# Fitting a minibinder to a DinB family protein

A tryptophan juts from a helix of our target, a DinB family protein, and offers its broad ring to a 78-residue minibinder. Nonpolar side chains lie beside it, with lysine and arginine adding positive charge to the site.

Target sequence: MEKEAMIQLLQQNYAQLIQQVSQLDDRSLLHAPHEKWNALQQVDHLIKSVTPVSKAFAIPSFILSWRFGVANRPSRSYDALVDRYHIKLQAGGRASAAFVPPTVIAVTEKGRLLQELEKVTNQLIRRTASYKEFALDKYILPHPLLGMITLREMIYFTAYHASHHGKTIQHGLISLG

Starting binder: QPDFDPNDPEFQEFAEIFFRAKAEAGDDPEELLRLVLKFLYENFDPEDPFLLMFLIPDKYKDEDGDLDDEKFEKYLYR

Here is the predicted structure of the unmutated complex.
Amino acid sequence: MEKEAMIQLLQQNYAQLIQQVSQLDDRSLLHAPHEKWNALQQVDHLIKSVTPVSKAFAIPSFILSWRFGVANRPSRSYDALVDRYHIKLQAGGRASAAFVPPTVIAVTEKGRLLQELEKVTNQLIRRTASYKEFALDKYILPHPLLGMITLREMIYFTAYHASHHGKTIQHGLISLG
Amino acid sequence: QPDFDPNDPEFQEFAEIFFRAKAEAGDDPEELLRLVLKFLYENFDPEDPFLLMFLIPDKYKDEDGDLDDEKFEKYLYR
Repeated sequence: MEKEAMIQLLQQNYAQLIQQVSQLDDRSLLHAPHEKWNALQQVDHLIKSVTPVSKAFAIPSFILSWRFGVANRPSRSYDALVDRYHIKLQAGGRASAAFVPPTVIAVTEKGRLLQELEKVTNQLIRRTASYKEFALDKYILPHPLLGMITLREMIYFTAYHASHHGKTIQHGLISLG
Repeated sequence: QPDFDPNDPEFQEFAEIFFRAKAEAGDDPEELLRLVLKFLYENFDPEDPFLLMFLIPDKYKDEDGDLDDEKFEKYLYR
């Protein structure tokens, strides 16, 4: 998947999630099916997940290569990366405390959280657009579940991650009615 | 290599952190890494996902991916 297609996918998946949550009333926002996060907690988790990726994409490439080296393999396809993520998730991967949302988030935070998510995703998109195609396959970053992955693969994960949590929100709302 | 906005403040901040540490560490790559990590640890929230995800080596994290402060501080302030 080329850079422009990845940028479109990021834009579409995060806009869809933001639109979905923006339309929820207070009861729906706070609905937490057994063992799962409510919609506001899902947004907070996504902010915590996207923000560090956006910061890392601002790191000068010579610092990335100094710290992590460069890729020794081609980037996986989007589908191969998503499959690998699900394998790792099913193997019992847990989010560290840094990615866990607060146990209580007030409904008055909805606007601020959606605005912050939009801000950090737009920032990541601008930084992604600044990379040349070959550089997206050259430089690597650590992912807590996926190990060392290319910048392209990190964007694949970040785009999919919104879709994954968006589906979790939709599935949770089924039990509300 | 990547094209970037020269006015991106986070790009400039990361470059400054690196070159400040380089000035002190000289050609010692282990000291350079320690000084970069020390600056980040002192100036970022230790619960910051960026610090944990990308910067702290796995050997200073527990099985849940949380920072082992005592072990990491022993390394940083040796």

That tryptophan is target W66, and the binder's first two helices gather around it. Each candidate makes one change to the current lead, the best design so far. All structures here are models, and every effect on binding is a computed estimate that no experiment has checked.

## 1. F11Y

F11Y, in the binder's first helix, scores above the starting design. The phenylalanine rests against target P60, and the tyrosine keeps that contact while binder F14 also reaches P60. Aromatic rings suit the nonpolar face of proline. The added hydroxyl shows no hydrogen bond to the target, so the benefit may come from a snugger local fit. This candidate becomes the current lead.

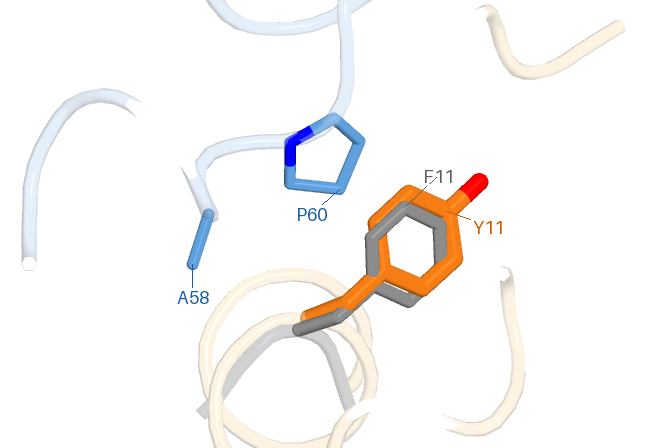
F11Y near target A58 and P60, with the old side chain in gray, the new one in orange and target residues in blue. Dashes in these pictures mark polar contacts in a single prediction; the text follows the consensus of the predictions, so the two can differ.

## 2. P49F

With P49F in the third helix, the binder scores above the current lead. The proline lies against target A98 and F99, whereas the phenylalanine finds no lasting partner on the target.

Other contacts rearrange. Target K55 trades its salt bridge with binder D48 for one with binder E10 and also meets binder F14. Binder F50 leaves target P52 and K55 for A98. The gain is probably indirect, perhaps because the helix settles differently without proline. P49F is carried forward with F11Y.

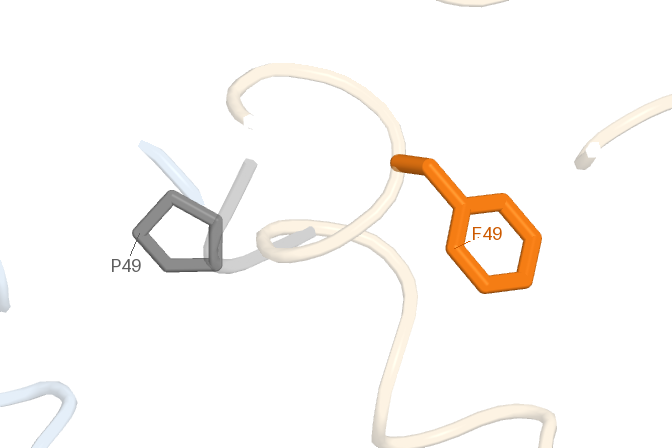
P49F, with the old binder overlaid on the new pose and no target residue close enough to draw.

## 3. D66L

The loop change D66L scores about level with the current lead. The binder's aspartate only grazes target S96 and A97. Leucine makes fuller contact with A97, and binder D3 comes up against target S61. A little extra nonpolar contact at this margin seems to be worth little, and the change is not kept.

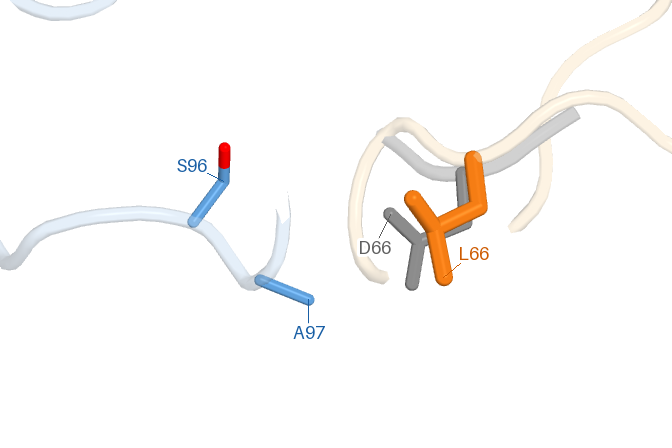
D66L beside target S96 and A97.

## 4. F18Q

F18Q, in the first helix, scores far below the current lead. The binder's phenylalanine nestles among target F62, I63 and W66. With glutamine, the binder cannot be placed reliably, so its new contacts are unknown. A flexible, polar amide is probably a poor cover for this greasy patch. F18 stays.

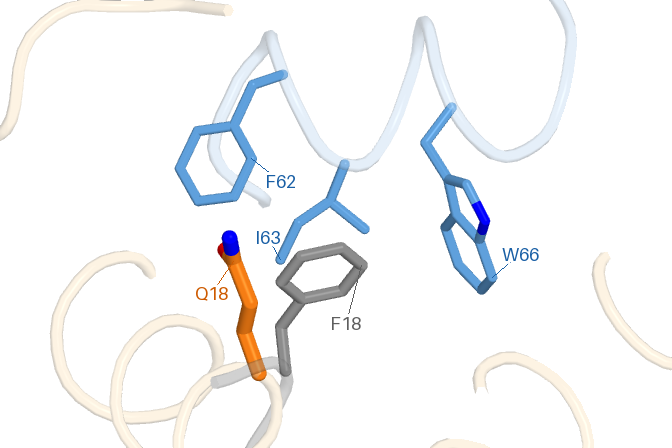
F18Q overlaid on the earlier design's pose, with target F62, I63 and W66.

## 5. L55E

The candidate with L55E in its third helix scores below the current lead. Binder L55 leans on target F68 while its backbone hydrogen-bonds to target R67. Glutamate gives up both and lies against target P142. Binder L33 gains target R67, but binder L51 loses target T51 and K55, and binder F14 also parts from K55. A charged group likely fits this nonpolar spot poorly, so leucine remains.

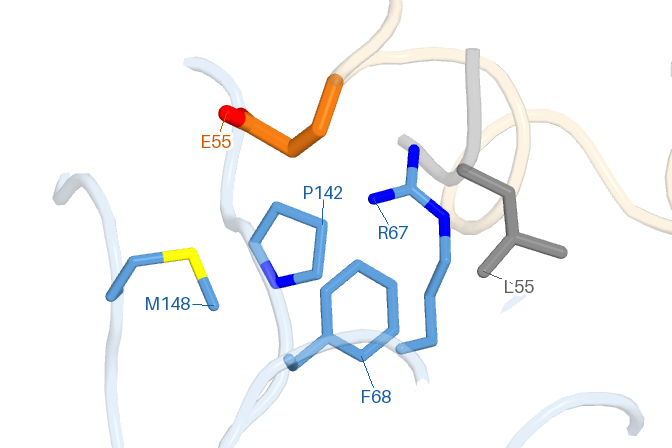
L55E with target R67, F68, P142 and M148, the old binder overlaid on the new pose.

## 6. L55Q

L55Q puts a neutral amide at the same position and also scores below the current lead. In place of leucine's contacts, glutamine only brushes target R67, F68 and M148, and the pose shifts. Binder F4 picks up target F57 and R127, and binder L33 reaches target R67. However, binder L51 loses target T51 and K55, and binder L52 loses K55 too. Charge alone therefore seems not to be the issue, and the missing leucine is a likelier cause.

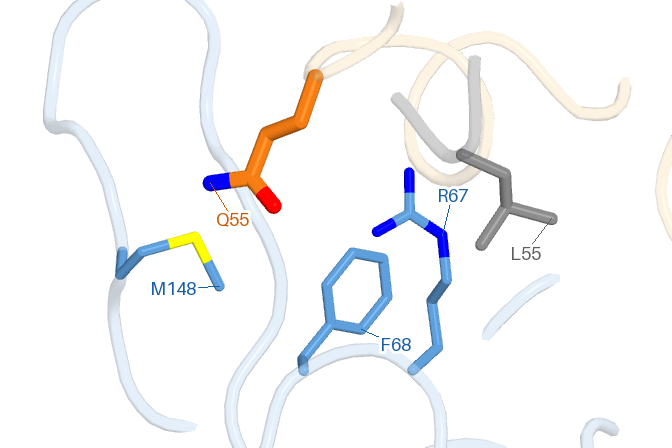
L55Q with target R67, F68 and M148, the old binder overlaid on the new pose.

## 7. D48Y

D48Y, also in the third helix, scores far below the current lead. The aspartate is only in glancing contact with target K55, and tyrosine holds no steady contact at all. Binder E47 forms a salt bridge with target K55 as binder F14 loses touch with it, and binder F50 replaces L51 against target P52. These exchanges do not readily explain so large a drop. D48 is retained.

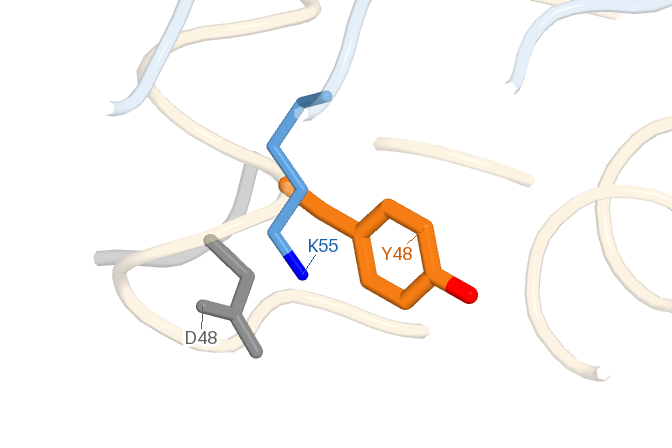
D48Y next to target K55.

## 8. Y11L

Y11L removes a ring from the first helix, and the candidate scores far below the current lead. Leucine still touches target P60, as tyrosine does, but the binder adopts a different pose. Since phenylalanine and tyrosine are both accommodated here, a flat ring may orient the binder in a way that a branched side chain cannot. Y11 stays.

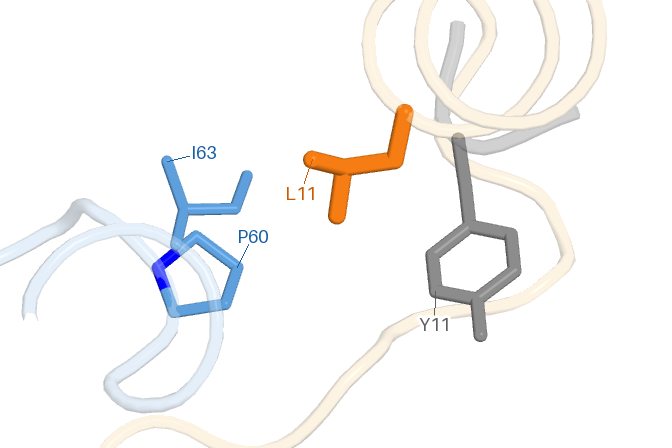
Y11L with target P60 and I63, the old binder overlaid on the new pose.

## 9. I56W

In the loop after the third helix, I56W scores far below the current lead. Old and new side chains alike merely skim target R67. Elsewhere, binder F54 loses target A56 and F68, while target K55 loses binder F14 and regains its salt bridge with binder D48. The bulky indole may unsettle neighboring packing without adding much of its own, and it is not kept.

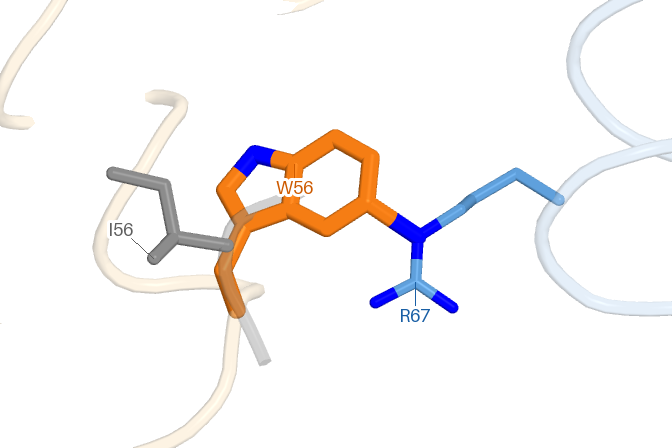
I56W beside target R67.

## 10. D8Q

The candidate carrying D8Q, in the loop before the first helix, scores far below the current lead. The aspartate's salt bridge with target R127 gives way to a hydrogen bond from glutamine to target S130. Binder D3 gains target Y139, but target K55 loses both its salt bridge with binder E10 and its contact with binder F14. Binder L51 also leaves target P52. A neutral hydrogen bond appears to be no substitute for the charge pair, so D8 remains.

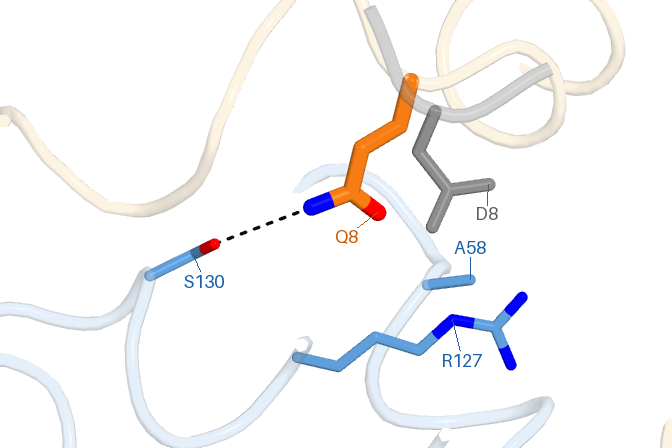
D8Q with target A58, R127 and S130.

## 11. L55P

L55P, in the third helix, scores below the current lead. Proline sits against target P142, without leucine's contact with target F68 or the backbone hydrogen bond to target R67. Binder L33 comes away from target W66, and binder L51 again loses target T51 and K55. Proline may strain the helix, but the similar results with glutamate and glutamine suggest that losing leucine's fit is the shared cost.

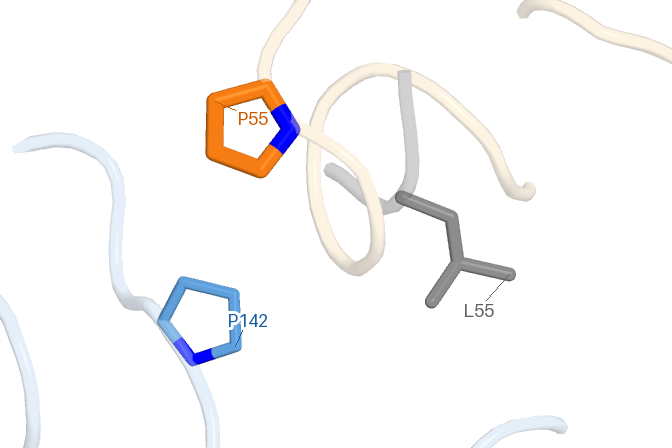
L55P near target P142, the old binder overlaid on the new pose.

## 12. F4Q

F4Q, in the binder's N-terminal loop, scores above the current lead. Phenylalanine simply rests on target P60. Glutamine keeps that contact, hydrogen-bonds to the target backbone at F57, I59 and S61, and both touches and hydrogen-bonds to target Y131. Binder D3 also settles against target Y139.

An amide can donate and accept hydrogen bonds, so it probably satisfies exposed backbone groups that a phenyl ring cannot. F4Q joins F11Y and P49F in the current lead.

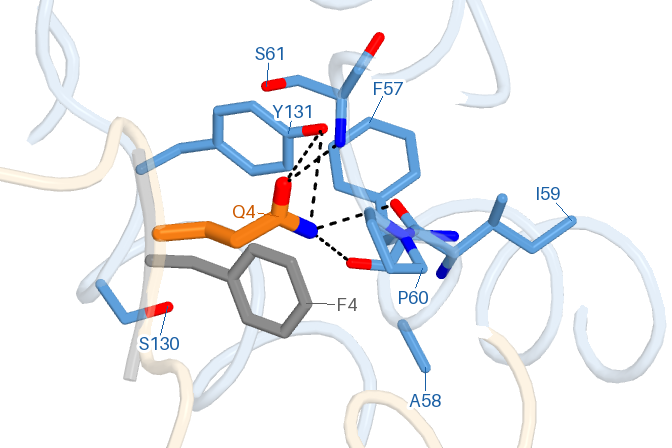
F4Q among target F57, A58, I59, P60, S61, S130 and Y131.

## 13. F18W

F18W enlarges a ring in the first helix and scores about the same as the current lead. Tryptophan meets target F62, I63 and W66, just as phenylalanine does. The patch apparently has room for a larger ring but offers it no new partner, and F18 is kept.

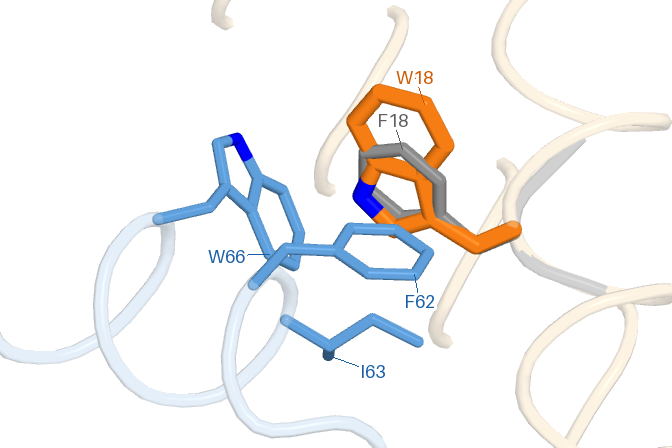
F18W against target F62, I63 and W66.

## 14. F18Y

At the same position, F18Y scores roughly even with the current lead. Tyrosine preserves the contacts with target F62, I63 and W66. Set beside the glutamine and tryptophan results, this suggests that having an aromatic face matters more than which residue supplies it. The current lead is unchanged.

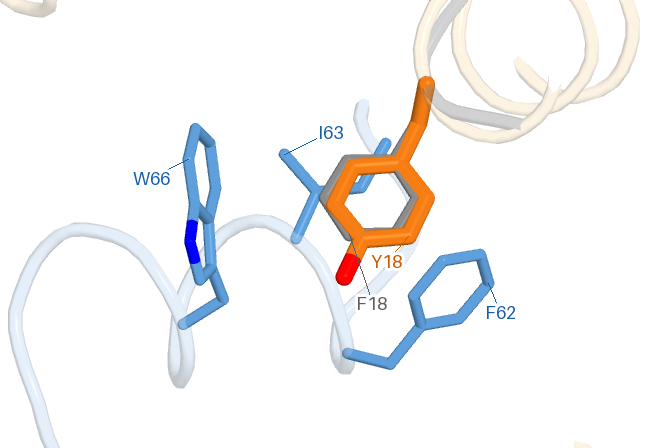
F18Y against target F62, I63 and W66.

## 15. I56R

The loop change I56R scores below the current lead. Where isoleucine just grazes target R67, arginine lies along target F68. Binder E10 gains packing with target R127, and binder L33 with target R67. Meanwhile, target K55 lets go of binder E10 and F14 and pairs with binder D48 again. As with tryptophan, a larger side chain here may disturb the arrangement around that lysine. I56 stays.

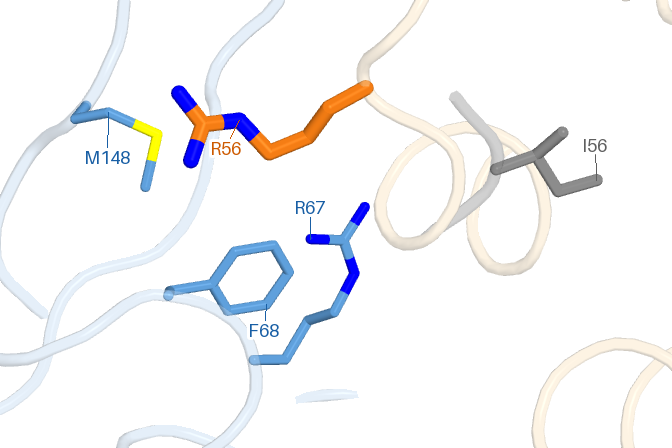
I56R with target R67, F68 and M148, the old binder overlaid on the new pose.

## The resulting design

The best design overall is candidate 12, which carries F4Q/F11Y/P49F. It scores far above the start, and its interface is predicted with confidence.

Final binder: QPDQDPNDPEYQEFAEIFFRAKAEAGDDPEELLRLVLKFLYENFDPEDFFLLMFLIPDKYKDEDGDLDDEKFEKYLYR

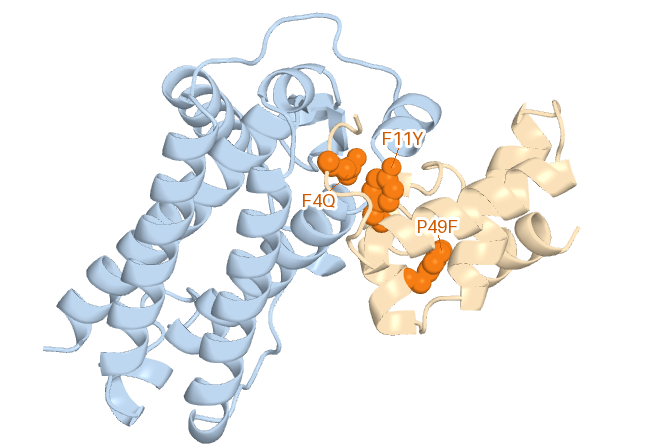
The whole final complex, with the target in pale blue, the binder in pale orange and the F4Q/F11Y/P49F side chains as orange spheres.

## What this target wants

The predictions favor aromatic rings along the binder's first helix: tyrosine at 11 against target P60, and phenylalanine, tyrosine or tryptophan at 18 against target F62, I63 and W66. Leucine is preferred at binder position 55, beside target F68. Binder F14, F19, L32, L33, V36, L51 and F54 extend the modeled nonpolar interface, though no candidate varies them.

Around that core, the models favor well-matched polar groups. Glutamine at binder position 4 meets the target backbone, aspartate at 8 pairs with target R127, and binder E10 bridges to target K55 and R127. They also prefer phenylalanine to proline at binder position 49, apparently for indirect reasons.

The changes to avoid, by these predictions, are removing the ring at binder position 11 or 18, neutralizing D8, and replacing L55 with a polar residue or proline. Larger side chains at binder positions 48 and 56 are also disfavored, even though the residues they replace hardly reach the target.